The target was a 3D domain-containing protein from Eubacteriales.

Target sequence: MTQSRGAPEPHIERRVMRVTAYTNNDPGMDGRGITASGERTQEGRTIAAPSDIPFGTQIYIPARGTTYIVTDRGGAIVGDRLDLYMESRAEALHFGVQELEVWIREELYD

Starting minibinder sequence: PTVEERIEKILAHFLPEDRPKVRAALEEALEKAEKNDKDGKAGIASVTVGDDSYTVTVREDKNGETKVSILRDDFPQ

A model of the two together, with the target as the first chain:
Amino acid sequence: MTQSRGAPEPHIERRVMRVTAYTNNDPGMDGRGITASGERTQEGRTIAAPSDIPFGTQIYIPARGTTYIVTDRGGAIVGDRLDLYMESRAEALHFGVQELEVWIREELYD
Amino acid sequence: PTVEERIEKILAHFLPEDRPKVRAALEEALEKAEKNDKDGKAGIASVTVGDDSYTVTVREDKNGETKVSILRDDFPQ
Repeated sequence: MTQSRGAPEPHIERRVMRVTAYTNNDPGMDGRGITASGERTQEGRTIAAPSDIPFGTQIYIPARGTTYIVTDRGGAIVGDRLDLYMESRAEALHFGVQELEVWIREELYD
Repeated sequence: PTVEERIEKILAHFLPEDRPKVRAALEEALEKAEKNDKDGKAGIASVTVGDDSYTVTVREDKNGETKVSILRDDFPQ
């Protein structure tokens, strides 16, 4: 039996996560704006995620209408927690802590 | 497959005139991954081809094998 197949389609997982925000100018930051994966921080793109979410993973946040790329890590960013890069410290503080639905594009392995 | 074989497979999806730019992004991500000992030797770069933006990712799997990928920045479309 011959079966025609296209490439495997990526998974999309929807879940609610605790989302905070950070800047390059937060206390304890070195101010250089280089993520753990070597990319410069960019508002509207950069998000820090726990290590079980691979670098390069695309995360859409419907409440913000924007898709982010997992390019960064943080010691406190574990479990169901994300840290969203923002340029403005005032905006980051205003964002606070939000429980948001996120869509995670998971890459199928093999 | 070797890293170069993975790069060639990726490049085959692009027009010949666009391949040097995509290769440069792949090589940038590789260099970042080699220099970055945090979080499993990962590196990320981006490249624009025509009107499309792409993210290039290099990371090392648990067996020590280097994985290279490229995704168009169009999710959730």

All structures and changes in binding described here were computed, not measured.

The first variant changed binder Ser46 to Asp and Leu71 to Phe, and was predicted to weaken binding. Ser46, on the first strand, had only grazed target Glu39 and Arg45, as Leu71, on the third, had grazed target Gln58 and Arg105. A carboxylate near Glu39 may have been unfavorable, but no reliable pose emerged. The starting design remained the baseline.

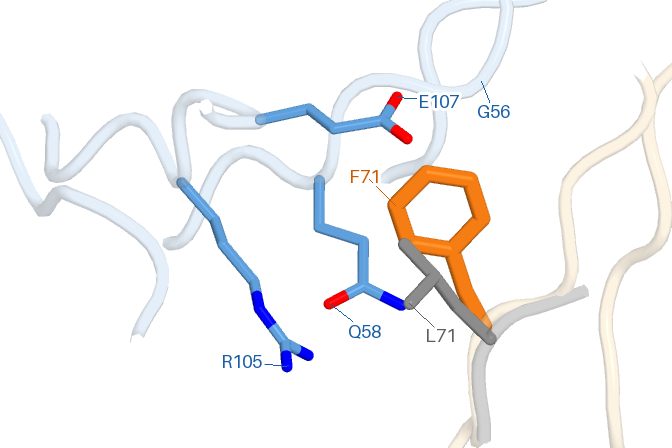
Binder Leu71 to Phe, overlaid on the earlier pose, with the old side chain gray, the new one orange, and target Gln58, Arg105 and Glu107 blue. Here and below, any dashes link polar atoms that lie close in one sampled model; some don't hold up in repeat predictions, and the text doesn't count them.

Changing binder Ile44 to Met, Thr57 to Phe and Phe75 to Leu was predicted to weaken binding greatly. Ile44 had rested against target Ser37, Phe55 and Thr71, while Thr57 made only glancing contact. Phe75, in the binder's tail, had nestled among target Ile12, Gln58, Tyr60, Thr67, Trp103 and Arg105. Leucine may cover that partly aromatic patch less well, though the edits were not separated.

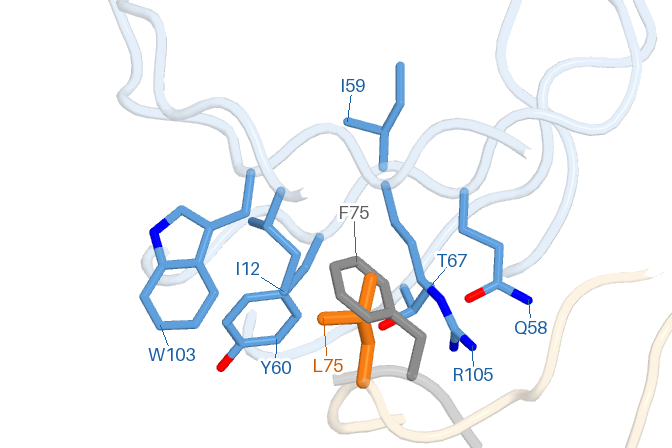
Binder Phe75 to Leu, with target Ile12, Tyr60, Trp103 and Arg105.

The single edit of binder Arg59 to Gly weakened predicted binding. It removed a salt bridge from the second strand to target Glu107 and left the pose uncertain. Either the lost side chain or glycine's poor fit in a strand could account for this.

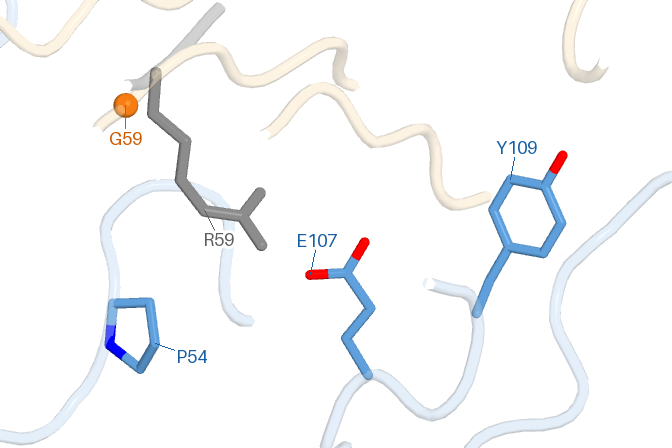
Binder Arg59 to Gly, with target Pro54, Glu107 and Tyr109.

Binder Asn36 to Leu, Phe75 to Ala and Pro76 to Trp together left predicted binding about the same. Leu36 traded a hydrogen bond to the backbone of target Ala36 for contact with target Ser37. Ala75 gave up the phenyl ring's packing, but the pose shifted and Trp76 covered much the same patch, including target Tyr60 and Trp103. One aromatic ring apparently stood in for another. The edits were not kept.

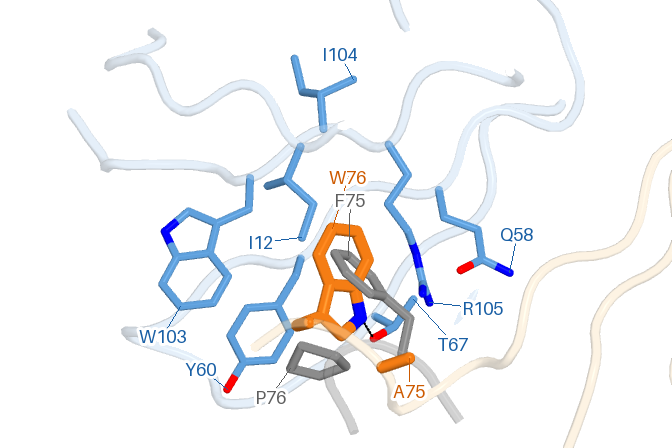
Binder Pro76 to Trp and Phe75 to Ala, with target Ile12, Tyr60, Thr67 and Trp103.

With binder Lys32 to Leu and Arg72 to Leu, binding was predicted to weaken. Lys32, on the second helix, had donated a hydrogen bond to the backbone of target Gly38, which a leucine side chain cannot do. Arg72 had bonded to target Gln58 through its own backbone, so its replacement had a less obvious cost.

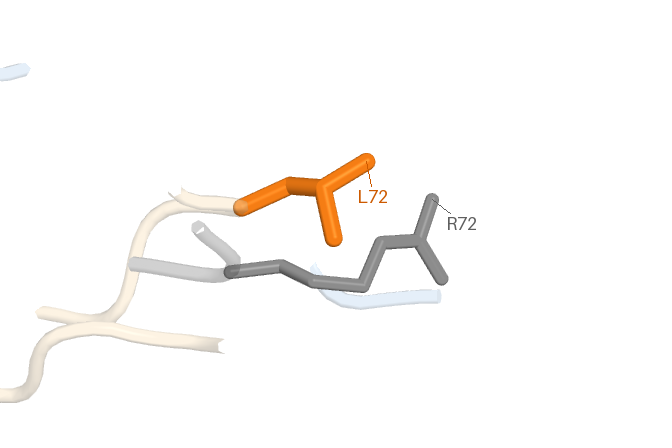
Binder Arg72 to Leu, with no target residue near enough to draw.

Changing binder Ile44 to Leu and Arg59 to Tyr was predicted to strengthen binding greatly. The pose shifted: Leu44 lay against target Glu39, without the former backbone bond to target Ser37, and Tyr59 exchanged the salt bridge for packing against target Pro54 and Phe55, nonpolar rings that suit an aromatic partner. On the binder's first helix, Lys9 paired with target Asp110 and His13 met target Ala7 and Pro8, while binder Lys32 left target Gly38. The gain may have reflected this whole rearrangement. The variant became the baseline.

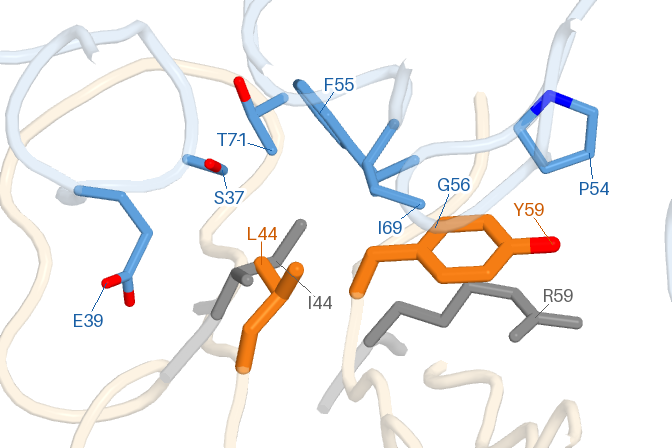
Binder Ile44 to Leu and Arg59 to Tyr, with target Ser37, Glu39, Pro54 and Phe55.

Binder Phe14 to Leu and Asp73 to Asn sharply weakened predicted binding. Both sat in loops, Phe14 against target Gly6 and Asp73 just brushing target Gln58. These modest contacts did not explain so large a loss.

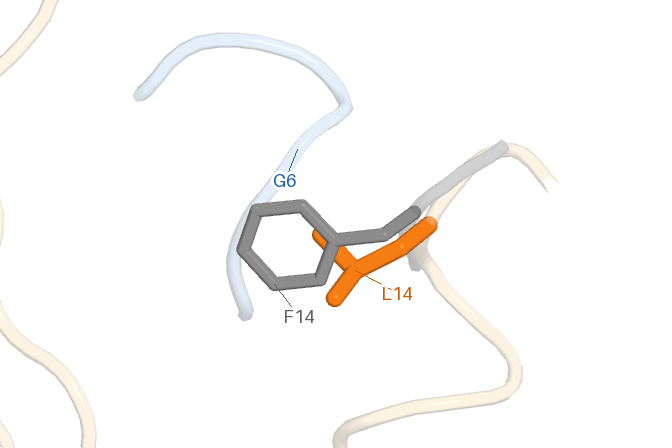
Binder Phe14 to Leu, overlaid on the earlier pose, with target Gly6.

The next variant combined binder Phe14 to Leu, Leu44 to Ser and Leu71 to Tyr, and was predicted to bind much more weakly. In the baseline, Leu44 touched target Glu39, and Leu71 fitted against target Gln58, Glu106 and Glu107. Serine offers less nonpolar surface and tyrosine needs more room, but without a dependable pose neither effect could be distinguished from that of replacing Phe14.

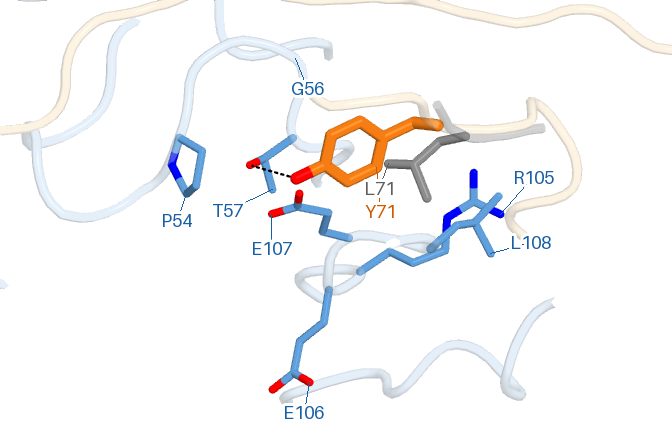
Binder Leu71 to Tyr, with target Arg105, Glu106 and Glu107.

For binder Thr55 to Ile and Asp74 to Ser, the prediction was a large loss of binding. Thr55 had no lasting target contact, whereas Asp74 formed a salt bridge with target Arg105. Losing that charge pair was a plausible cause, although an effect of Ile55 on the binder's sheet could not be excluded.

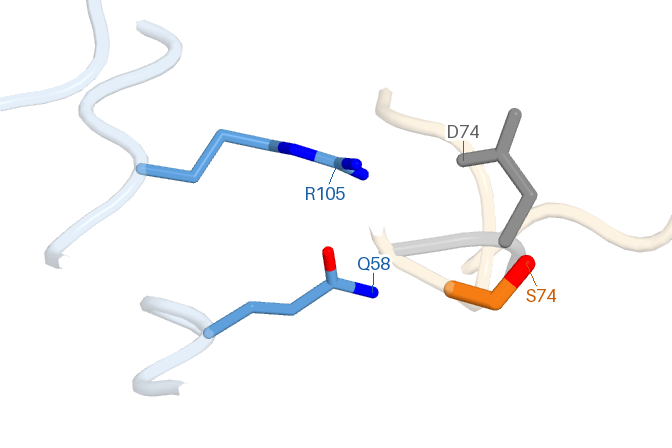
Binder Asp74 to Ser, with target Gln58 and Arg105.

Binder Lys9 to Glu, Phe14 to Asp and Leu71 to His were together predicted to weaken binding severely. The first edit reversed a charge that had paired with target Asp110. The others put polar groups where hydrophobic side chains had met target Gly6 and the surface around target Gln58. Any of them could have contributed.

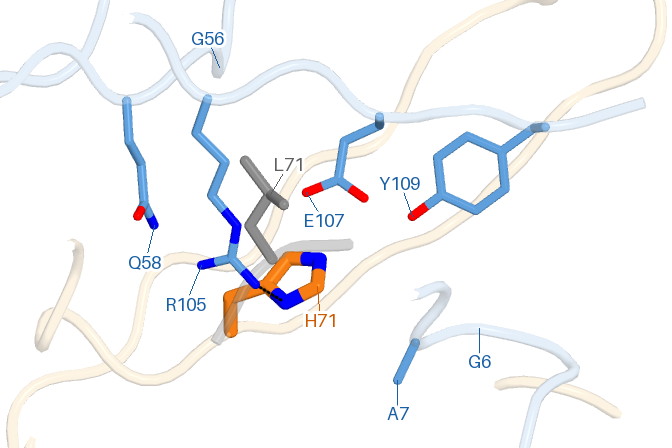
Binder Leu71 to His, with target Gln58, Arg105, Glu107 and Tyr109.

On its own, binder Asp39 to Pro was predicted to strengthen binding. This loop position hardly met the target, skimming its Ala36 before and its Phe55 afterward. Elsewhere, binder Leu71 gained contact with target Pro10, while losses included the salt bridge from binder Lys9 to target Asp110. The contacts gave no clear explanation; proline may have stiffened the loop in a useful shape. The edit was carried into the baseline.

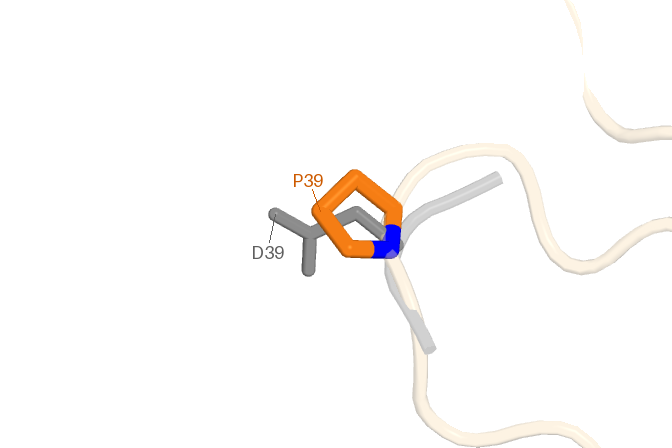
Binder Asp39 to Pro, with no target residue within drawing range.

Changing binder Leu44 to Ile, Tyr59 to Arg and Lys67 to Arg was predicted to weaken binding greatly. Tyr59 had lain against target Pro54 and Phe55, and Lys67 had paired with target Asp110, while Leu44 made only light contacts. Isoleucine branches closer to the backbone and may have disfavored the shifted pose, but the lost ring or the bulkier cation at position 67 could also have mattered.

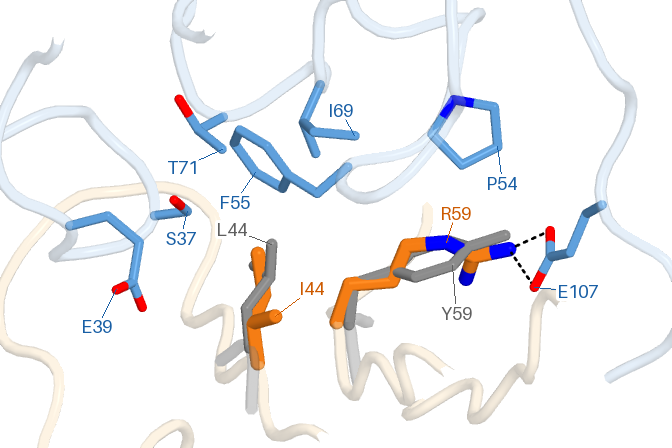
Binder Leu44 to Ile and Tyr59 to Arg, with target Glu39, Pro54, Phe55 and Thr71.

With binder Lys38 to Met and Phe75 to Tyr, predicted binding fell steeply. Met38 still touched target Ala36 but lacked lysine's hydrogen bonds to the backbone of target Ile34 and Thr35. Tyr75 retained only target Thr67 from the broad patch that phenylalanine had occupied, suggesting that the hydroxyl was poorly accommodated. Binder Arg72 also came near the like charge of target Arg5.

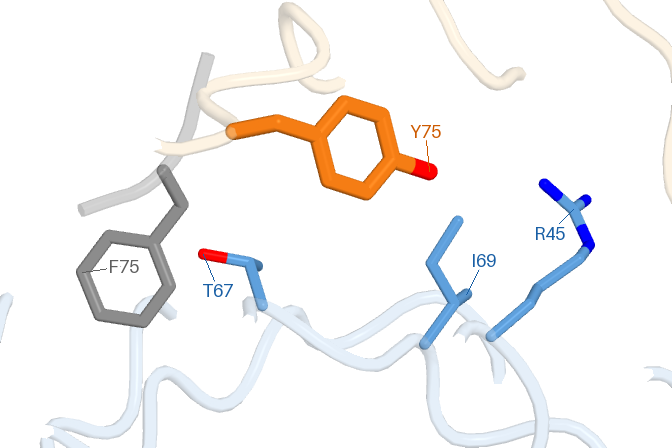
Binder Phe75 to Tyr, with the old binder overlaid on the new pose beside target Arg45, Thr67 and Ile69.

Binder Lys35 to Asn, Gly40 to Tyr and Tyr59 to Arg were together predicted to strengthen binding. Where Gly40 had scarcely reached target Phe55, Tyr40 extended from the loop to pack against target Ala36, Phe55 and Arg73. Arg59 kept contact with target Pro54, position 35 had no steady partner, and binder Leu44 settled against target Glu39 and Thr71. A ring suits aromatic and cationic neighbors, making Tyr40 a plausible contributor, though it was not tested alone. All three edits entered the baseline.

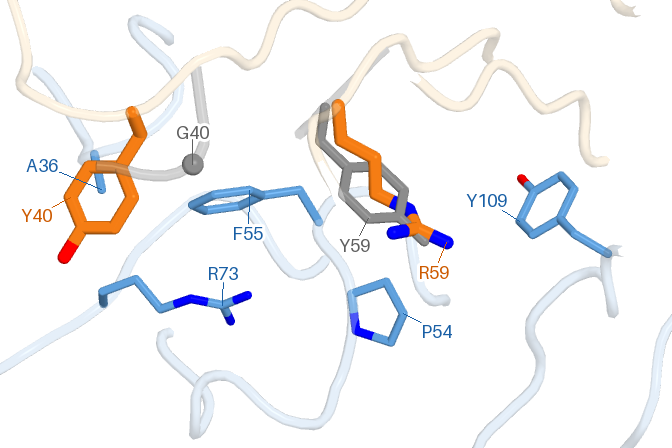
Binder Tyr59 to Arg and Gly40 to Tyr, with target Ala36, Pro54, Phe55 and Arg73.

A variant with binder Pro16 to Glu, Lys38 to Tyr and Ser69 to Val was predicted to bind more weakly. Tyr38 preserved the hydrogen bond to the backbone of target Ile34 but no longer packed against that residue, and binder Leu71 lost target Pro10. Val69 met target Glu107 as serine had, and position 16 stayed out of the interface. The thinner packing may explain the decline.

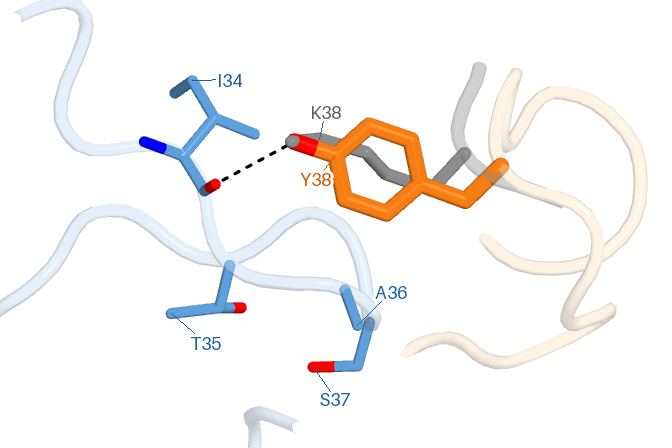
Binder Lys38 to Tyr, with target Ile34, Thr35, Ala36 and Ser37.

Changing binder Lys38 to Ile and Ile70 to Pro was predicted to weaken binding greatly, leaving no trustworthy pose. Isoleucine's side chain cannot hydrogen-bond to target Ile34. Ile70 had made a backbone hydrogen bond to target Glu107, and proline, which lacks an amide hydrogen, may have disrupted that bond or the third strand itself.

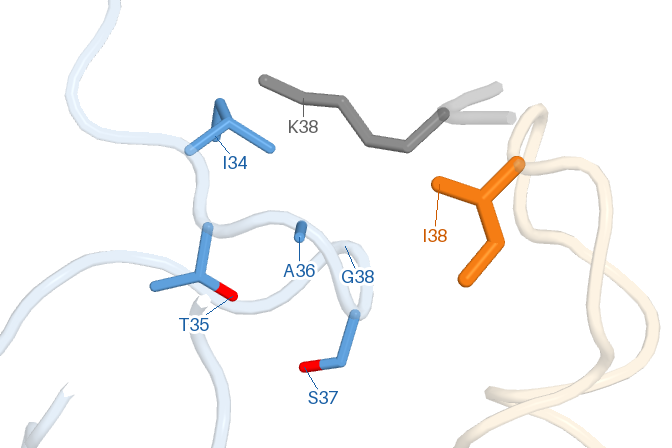
Binder Lys38 to Ile, with target Ile34, Thr35, Ala36 and Gly38.

The best design overall carried Lys35 to Asn, Asp39 to Pro, Gly40 to Tyr and Ile44 to Leu, with position 59 restored to arginine. It had a confidently modelled interface and was predicted to bind far more strongly than the starting design.

Final sequence: PTVEERIEKILAHFLPEDRPKVRAALEEALEKAENNDKPYKAGLASVTVGDDSYTVTVREDKNGETKVSILRDDFPQ

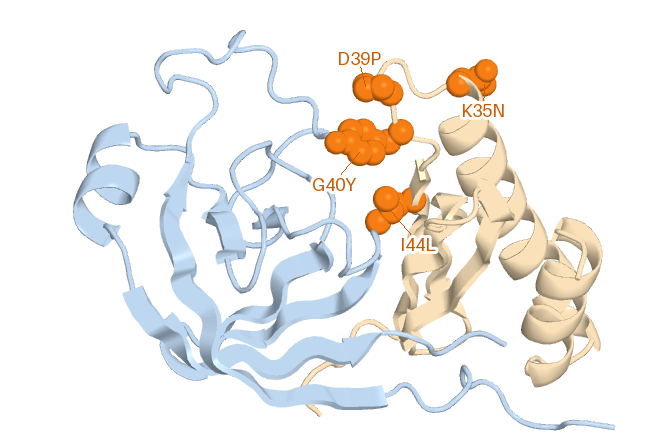
The whole final complex, with the target pale blue, the binder pale orange and the side chains that differ from the start as orange spheres.

The predictions favored a binder that brought aromatic rings to two target surfaces: Phe75 to the patch around target Tyr60 and Trp103, and Tyr40, preceded by proline, to target Phe55 and Arg73. Leucine was favored at binder position 44, against target Glu39 and Thr71, and at 71, against target Pro10 and Gln58. Binder position 59, beside target Pro54, could hold arginine or tyrosine, depending on the accompanying edits. The favored polar contacts joined binder Lys38 to the backbone of target Ile34, binder Asp74 to target Arg105, and the backbone of the binder's third strand to target Gln58, Arg105 and Glu107.

The predictions disfavored glycine at binder position 59. On the less direct evidence of combined edits, they also argued against proline in the third strand, aromatic rings at 71, leucine or tyrosine at 75, and giving up the binder's Phe14, Lys38 or Asp74.